# Substitutions in an antibody Fv against a PepSY domain-containing protein

The target is a PepSY domain-containing protein from Nitrococcus mobilis.

Target sequence: MFAVMRNRFTGLALLLLGSLTHAEELDQDDARRLLEAGAIRPLSVILQTAQATRPGRVLEVELERESGQVIYEVEVIDRRGRIWELHIDAATGRLLRTEREK

Starting Fv, numbered sequentially along each chain: VH: EVQLVESGGDLVKPGGSLKLSCAASGFSFSLYWMSWVRQTPDKRLEWVATIGPTGGVTYYPDTVKGRFTISRDNAKNTLYLQMSSLKSEDTAMYYCTRIFDEDGFLAPAWDYWGQGTSVTVSS VL: NIMMTQSPSSLAVSAGEKVTMNCKSSQSYDDDDDDDDYVAWYQQKPGQSPKLLIYWNDERYSGVPDRFTGSGSGTDFTLTISSVQTEDLAVYYCHQGGVPSPHTFGGGTKLEIK

The predicted pose of the binder on its target:
Amino acid sequence: MFAVMRNRFTGLALLLLGSLTHAEELDQDDARRLLEAGAIRPLSVILQTAQATRPGRVLEVELERESGQVIYEVEVIDRRGRIWELHIDAATGRLLRTEREK
Amino acid sequence: EVQLVESGGDLVKPGGSLKLSCAASGFSFSLYWMSWVRQTPDKRLEWVATIGPTGGVTYYPDTVKGRFTISRDNAKNTLYLQMSSLKSEDTAMYYCTRIFDEDGFLAPAWDYWGQGTSVTVSS
Amino acid sequence: NIMMTQSPSSLAVSAGEKVTMNCKSSQSYDDDDDDDDYVAWYQQKPGQSPKLLIYWNDERYSGVPDRFTGSGSGTDFTLTISSVQTEDLAVYYCHQGGVPSPHTFGGGTKLEIK
Repeated sequence: MFAVMRNRFTGLALLLLGSLTHAEELDQDDARRLLEAGAIRPLSVILQTAQATRPGRVLEVELERESGQVIYEVEVIDRRGRIWELHIDAATGRLLRTEREK
Repeated sequence: EVQLVESGGDLVKPGGSLKLSCAASGFSFSLYWMSWVRQTPDKRLEWVATIGPTGGVTYYPDTVKGRFTISRDNAKNTLYLQMSSLKSEDTAMYYCTRIFDEDGFLAPAWDYWGQGTSVTVSS
Repeated sequence: NIMMTQSPSSLAVSAGEKVTMNCKSSQSYDDDDDDDDYVAWYQQKPGQSPKLLIYWNDERYSGVPDRFTGSGSGTDFTLTISSVQTEDLAVYYCHQGGVPSPHTFGGGTKLEIK
């Protein structure tokens, strides 16, 4: 009883998150096409921007489309072990926002 | 031994142009962020420009933006500063500097400075 | 623009004395989630280029003697020399900056030895 009701609400909430989320993750083929079309900057520029914003080591890079804007989401761990999530405009290489994780 | 040797400083007239060079040795130049920092005659220090390891990312203060261009040639281990529309306020000793990289973590500091090259902008 | 105000502009002490010099920024560089202080201190001896002493506010660069100590937080930062040596005659500069920018230097504190 309880598990069925939670699964239905979880399933509906998960569906809503999946269909109503503001971001669409793009894969490596999408990244290649966008780069070849000149629509995004080279990854090396993005990673250097990230290092310059939060000096540290890159843990993860994702390319997303959010409200029509293509964004690199870069996770960086700093010298104190804090994890930062940086959102960088993929077309310009400009930092959009920085968030501390956890 | 890390060495940074600047050259190209000169006496120029206002509105003129000048290109500074910095020869780097004793470290893996292509792995480091580099900067130019100047010291004016009153001994104040001013940051001028910063460039990333590959040359694709650059930063400038508003005082020089649009007039100065930092660049690098990693095959020659050389950093450059192209200056144009020079003003008397640009008179300074120009230092080539390396950003401190502590085991992959950039610090907000310059750990090596060259001897400087002198630029005088005067009528 | 963020300004760095350094004080005193000069001082003279005898060898062996403790020296404190101050640097104040017009705005805190720290954000809500970042408690790092992006402050460095440099020593410039007569006729020489600046040399890094302190980074991250309180960490000594390699080879810097223990008598040099950085401290402070927020907008107020201090360089202390616990027992001044004759070779410490120099101008000392504080610097606050983001990586990569912006970077702002204090006006310097000239240390003389009596």

All structures and effects described here come from computation, not from experiment.

1. Heavy-chain Val57Pro with Phe105Tyr gives a large predicted loss. In the parent, heavy-chain Val57 rests against target Val45 and Gln48, while Phe105 in CDR-H3 lies across target Gly56, Arg57, Asp78 and Arg79. The mutant cannot be placed reliably on the target. Proline may distort CDR-H2, or the added hydroxyl may lack room.

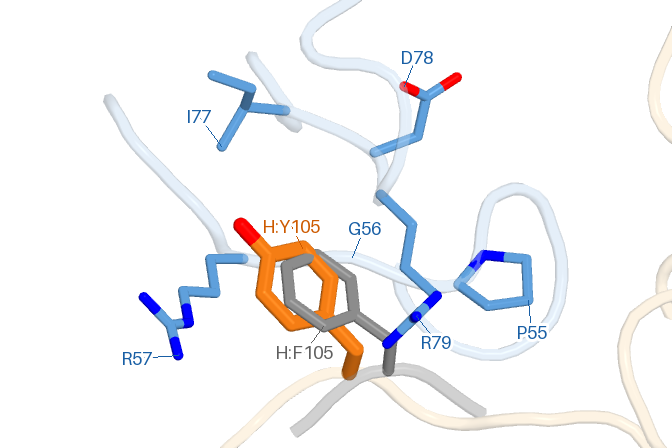
Heavy-chain Phe105Tyr near target Gly56, Arg57, Asp78 and Arg79, with the old side chain gray, the new one orange and target residues blue. Here and below, any dashes link polar atoms that lie close in one sampled model; only those that persist from model to model count as bonds in the text.

2. Heavy-chain Gly56Lys with light-chain Val99Ile comes out behind in the prediction. The lysine reaches target Val45, which glycine only grazes, and the isoleucine keeps target Ala52 while adding Pro55. However, heavy-chain Asp103 loses its backbone hydrogen bond to target Arg57, so the extra packing may come at a cost elsewhere.

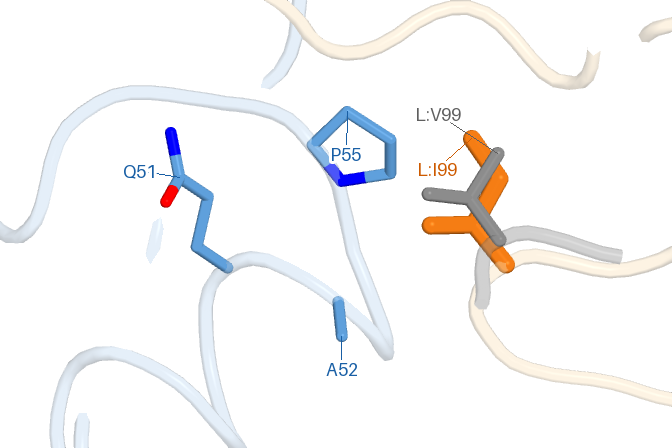
Light-chain Val99Ile beside target Gln51, Ala52 and Pro55.

3. Heavy-chain Tyr59Ile with Phe105Gln is expected to reduce affinity sharply. The parent's aromatic rings cover target Ala52 and the patch around target Arg57, respectively. No dependable complex emerges without them, plausibly because too much nonpolar contact disappears.

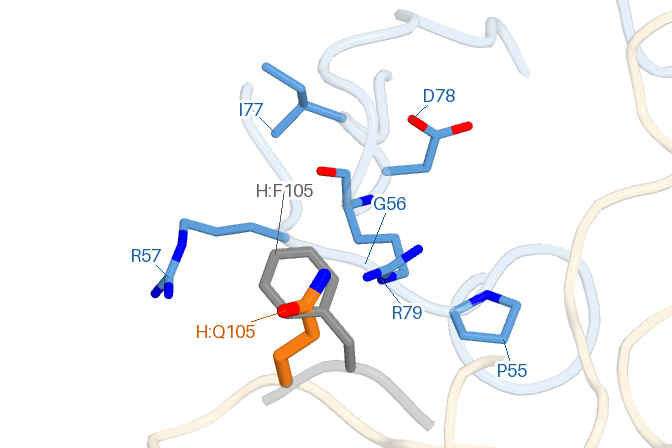
Heavy-chain Phe105Gln with target Pro55 to Arg57 and Ile77 to Arg79.

4. Heavy-chain Gly104Ala and Phe105Ser with light-chain Asp36Thr fall far behind in the prediction. Serine is much smaller than the ring it replaces. Light-chain Asp36, although close to the like charge of target Asp78, forms salt bridges with target Arg80 and Arg82 that threonine cannot make. Either loss could matter, but the mutant's placement is too uncertain to tell.

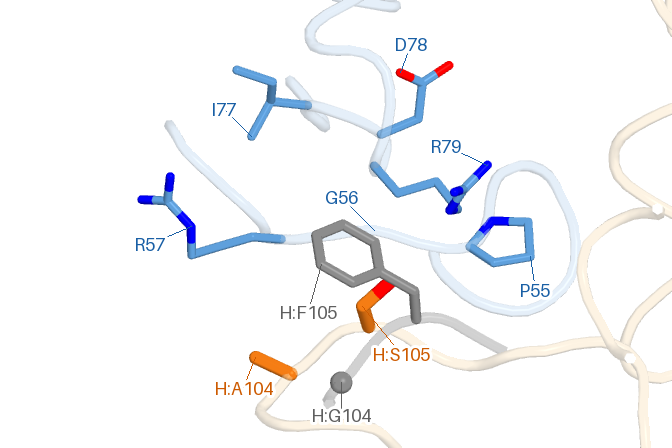
Heavy-chain Phe105Ser and Gly104Ala near target Pro55, Gly56, Arg57 and Arg79.

5. Heavy-chain Val57Trp with light-chain Glu59Ile is predicted to weaken binding greatly. Tryptophan may be too bulky for the valine's place against target Val45 and Gln48, and isoleucine cannot keep the glutamate's salt bridge to target Arg79. There is no trustworthy model of the new contacts.

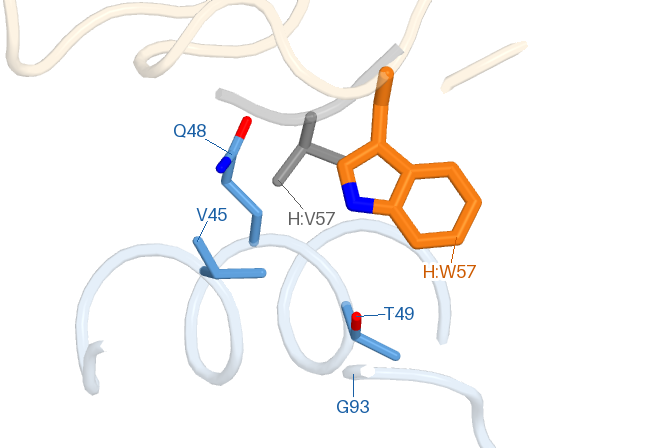
Heavy-chain Val57Trp beside target Val45, Gln48 and Thr49.

6. Heavy-chain Thr54Arg and Asp103Tyr with light-chain Glu59Asp are expected to make a much weaker binder. The original residues supply, in order, a hydrogen bond to target Gln48, a backbone hydrogen bond to target Arg57 and the bridge to target Arg79. Such contacts depend on reach and geometry, but with no reliable binding mode the cause stays open.

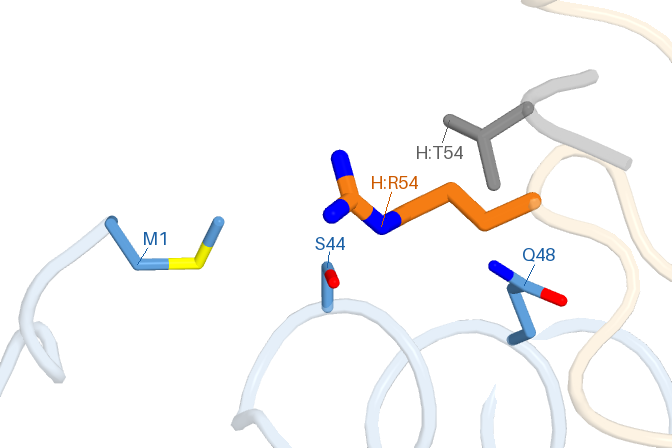
Heavy-chain Thr54Arg near target Ser44 and Gln48.

7. Heavy-chain Phe105Ile with light-chain Asp35Ala is a predicted gain, and this mutant becomes the parent. Isoleucine keeps target Gly56 and Arg57 and trades Asp78 and Arg79 for Pro55. Alanine gives up the bridges to target Arg80 and Arg82, and light-chain Asp33 no longer leans on target Arg100. Unlike the earlier tyrosine, glutamine and serine, isoleucine is wholly nonpolar, which may suit the proline ring, though neither substitution is tested alone.

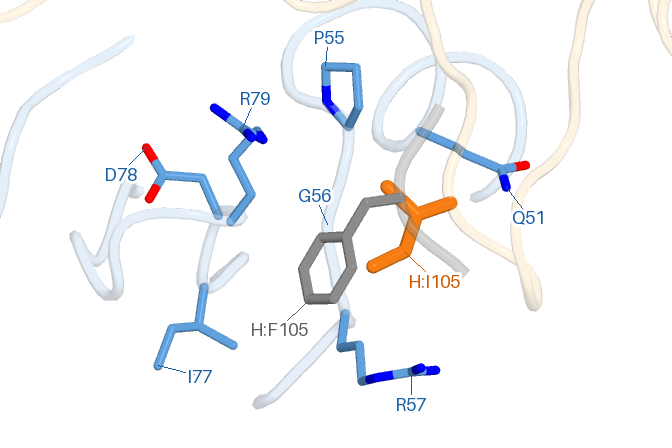
Heavy-chain Phe105Ile with target Pro55, Gly56, Arg57 and their neighbours.

8. Heavy-chain Gly52Ile with light-chain Asp34Tyr brings a steep predicted loss. The glycine just brushes target Gln48 and may leave no space for a branched side chain. The aspartate pairs with target Arg80 and Arg82 in this parent, and tyrosine removes its charge. Both explanations are tentative, since the mutant finds no convincing position.

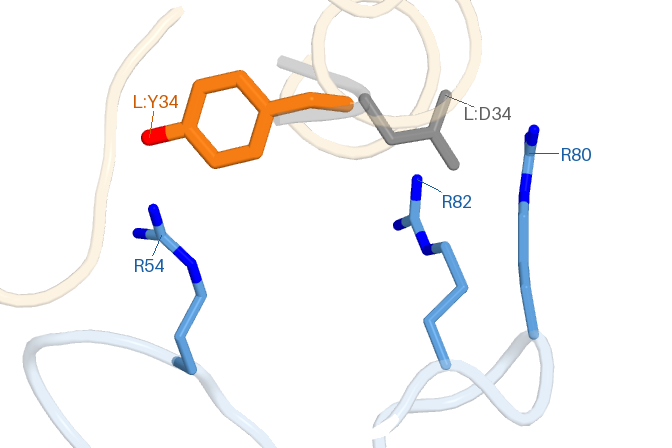
Light-chain Asp34Tyr among target Arg54, Arg80 and Arg82.

9. Heavy-chain Asp101Tyr and Gly104Leu with light-chain Asp32Leu are expected to reduce affinity. Heavy-chain Tyr101 gains a hydrogen bond to target Gln51, which Leu104, like the glycine, hardly reaches. The light-chain leucine loses the aspartate's bridge to target Arg100, backbone hydrogen bond to Arg82 and contact with Trp84. Those losses probably outweigh the new bond.

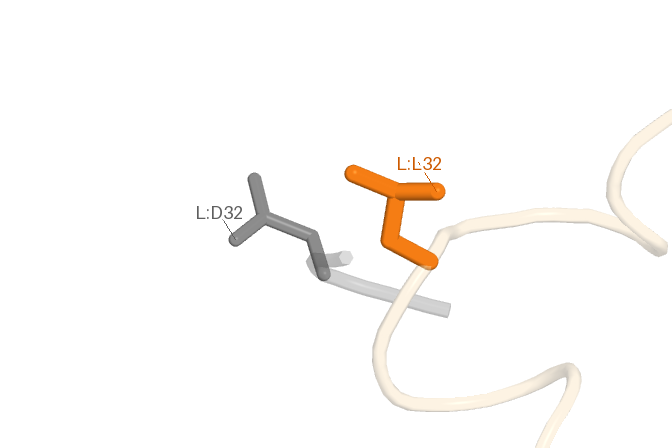
Light-chain Asp32Leu, with the old binder laid onto the new pose and no target residue near enough to draw.

10. Heavy-chain Tyr32Asn and Pro108Ser with light-chain Glu59Thr come out ahead in the prediction, and all are carried forward. Neither heavy-chain position steadily contacts the target before or after, and threonine drops the bridge to target Arg79, so the direct contacts do not explain the gain. The loops may settle differently: heavy-chain Leu106 picks up target Pro55 as light-chain Trp56 leaves it, and light-chain Asp34 gains a bridge to target Arg54.

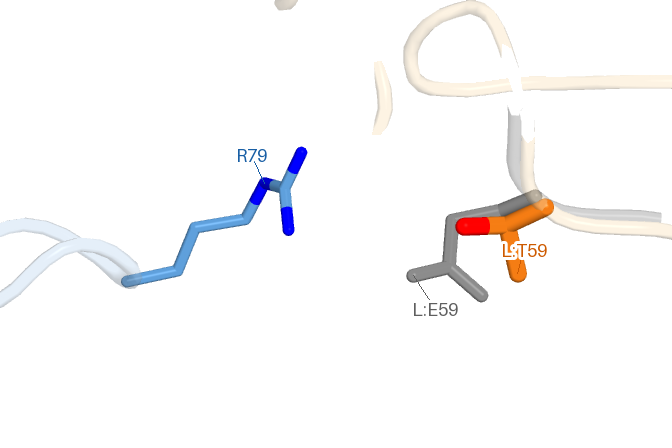
Light-chain Glu59Thr and target Arg79.

11. Heavy-chain Gly56Phe with light-chain Asp30Gln and Asp34Tyr is predicted to weaken binding. Phenylalanine meets target Val45, but heavy-chain Val57 loses that contact, and glutamine gives up a marginal approach to target Arg54. Tyrosine still lies against target Arg82 but lacks the aspartate's bridges to Arg54 and Arg82, a likely cost on so basic a surface.

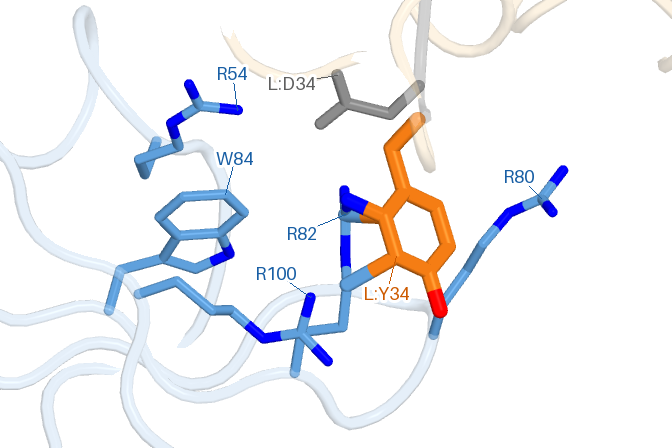
Light-chain Asp34Tyr with target Arg54, Arg80, Arg82, Trp84 and Arg100.

12. With heavy-chain Leu106Glu and light-chain Asp33Tyr and Tyr38Phe, the predicted loss is large. Glutamate only skims target Gln51 and Pro55, where leucine sits closely, suggesting that a charge suits this spot poorly. Light-chain position 33 stays peripheral and Phe38 settles against target Arg54, while light-chain Asp34 loses its bridge to that arginine. The hydrogen bond from heavy-chain Trp33 to target Gln51 also goes.

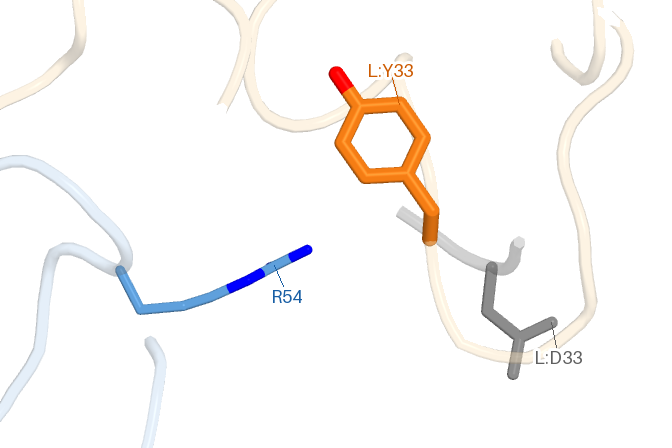
Light-chain Asp33Tyr near target Arg54, with the old binder laid onto the new pose.

13. Heavy-chain Gly56Asp with light-chain Asp33Glu and Asp34Trp leaves predicted affinity about unchanged, so the parent stays. The new aspartate bridges to target Arg41 and takes over the contact with target Val45 from heavy-chain Val57, while the glutamate makes little contact. Tryptophan exchanges the bridges to target Arg54 and Arg82 for packing against Arg80 and Arg82. The gains and losses seem to cancel.

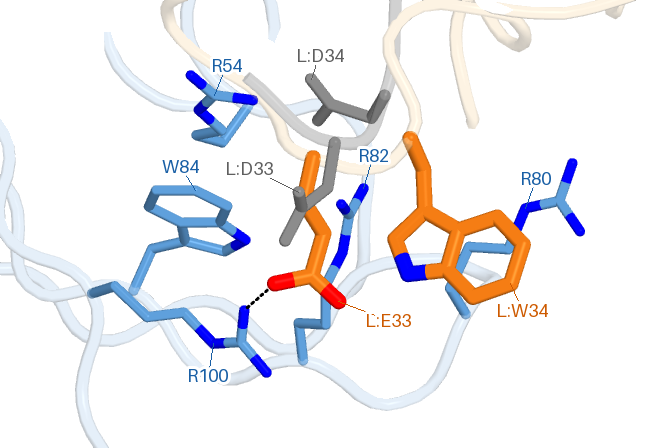
Light-chain Asp34Trp and Asp33Glu near target Arg54, Arg80, Arg82, Trp84 and Arg100.

14. The mutant with heavy-chain Gly56Tyr and light-chain Tyr38Ala is expected to be a weaker binder. The new tyrosine replaces heavy-chain Val57 against target Val45, and alanine loses faint contacts with target Thr53, Arg54 and Pro55. The Fv shifts: light-chain Asp32 gains a bridge to target Arg100, but light-chain Asp34 and Asp37 lose theirs to target Arg54 and Arg79, respectively. Light-chain Tyr38 may help support the acidic CDR-L1 loop.

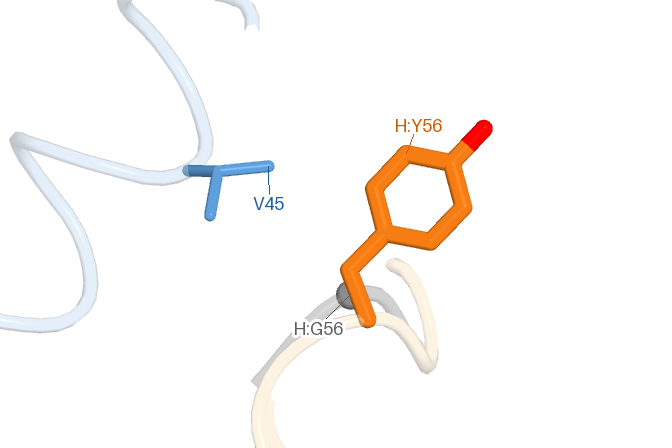
Heavy-chain Gly56Tyr beside target Val45.

15. Heavy-chain Asp103Gly with light-chain Val99Ala and Pro100Ser comes out roughly level in the prediction and is not kept. Glycine sheds only a glancing contact with target Arg57, and alanine still touches target Ala52. Where proline rests on target Ala52 and Thr53, serine stays against Ala52 and hydrogen-bonds to its backbone through both main chain and side chain. The accompanying substitutions may offset any benefit.

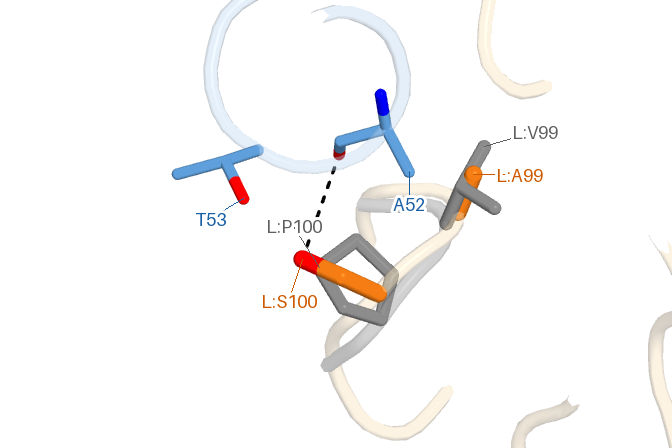
Light-chain Pro100Ser and Val99Ala at target Ala52 and Thr53.

16. Heavy-chain Gly56Ala with light-chain Pro100Ser is predicted to strengthen binding and becomes the parent. Serine again bonds to the backbone of target Ala52, offering donors that proline lacks, this time with light-chain Val99 intact. Alanine takes over target Val45 from heavy-chain Val57 with only a methyl group. Light-chain Asp33 gains a bridge to target Arg80, although heavy-chain Trp33 and Gly104 lose hydrogen bonds to target Gln51. Both substitutions may contribute.

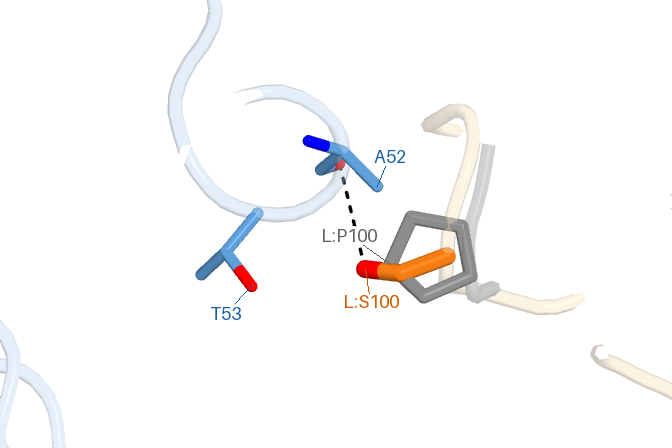
Light-chain Pro100Ser at target Ala52 and Thr53.

17. Heavy-chain Pro53Leu with light-chain Tyr38Phe is a predicted loss. Leucine keeps proline's contact with target Gln48 and adds a backbone hydrogen bond, but heavy-chain Thr54 loses its own bond to that residue. Phenylalanine meets target Pro55, whereas tyrosine grazes Thr53 and Arg54, and light-chain Asp36 gains a bridge to target Arg80. These contacts do not readily explain the result; the proline may help hold CDR-H2 in shape.

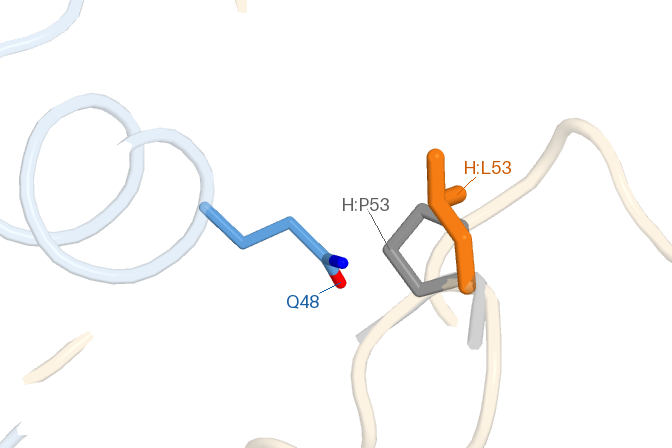
Heavy-chain Pro53Leu beside target Gln48.

The best design is mutant 16, which comes out far ahead of the start in the prediction and has a confidently modelled interface. It carries heavy-chain Tyr32Asn, Gly56Ala, Phe105Ile and Pro108Ser, and light-chain Asp35Ala, Glu59Thr and Pro100Ser.

Final Fv: VH: EVQLVESGGDLVKPGGSLKLSCAASGFSFSLNWMSWVRQTPDKRLEWVATIGPTGAVTYYPDTVKGRFTISRDNAKNTLYLQMSSLKSEDTAMYYCTRIFDEDGILASAWDYWGQGTSVTVSS VL: NIMMTQSPSSLAVSAGEKVTMNCKSSQSYDDDDDADDYVAWYQQKPGQSPKLLIYWNDTRYSGVPDRFTGSGSGTDFTLTISSVQTEDLAVYYCHQGGVSSPHTFGGGTKLEIK

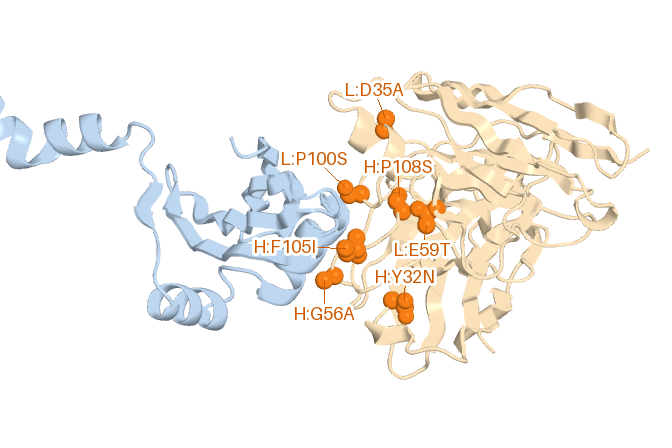
The final complex, with the target pale blue, the binder pale orange and side chains that differ from the start as orange spheres.

Along the target helix, the predictions favor close packing with well-placed hydrogen bonds. Heavy-chain Trp33, Pro53, Thr54 and Tyr59 and light-chain Val99 together cover target Gln48 and Ala52, with the threonine bonding to Gln48 and light-chain Ser100 to the Ala52 backbone. A small alanine at heavy-chain position 56 is enough to reach target Val45. Around target Pro55, the preference is for aliphatic side chains, heavy-chain Ile105 and Leu106.

Opposite target Arg54, Arg79, Arg80, Arg82 and Arg100, the predictions favor an acidic loop, here light-chain Asp31, Asp33, Asp34 and Asp37, with light-chain Trp56 lying against target Arg79. Not every acid is needed, since the best design does without those at light-chain positions 35 and 59.

Because the substitutions all come in combination, what to avoid is less certain. The predictions lean against polar or charged side chains at heavy-chain positions 105 and 106, bulky replacements at heavy-chain positions 52, 53, 54, 56 and 57, replacing light-chain Tyr38, and removing the charge of light-chain Asp32 or Asp34 without compensating contacts.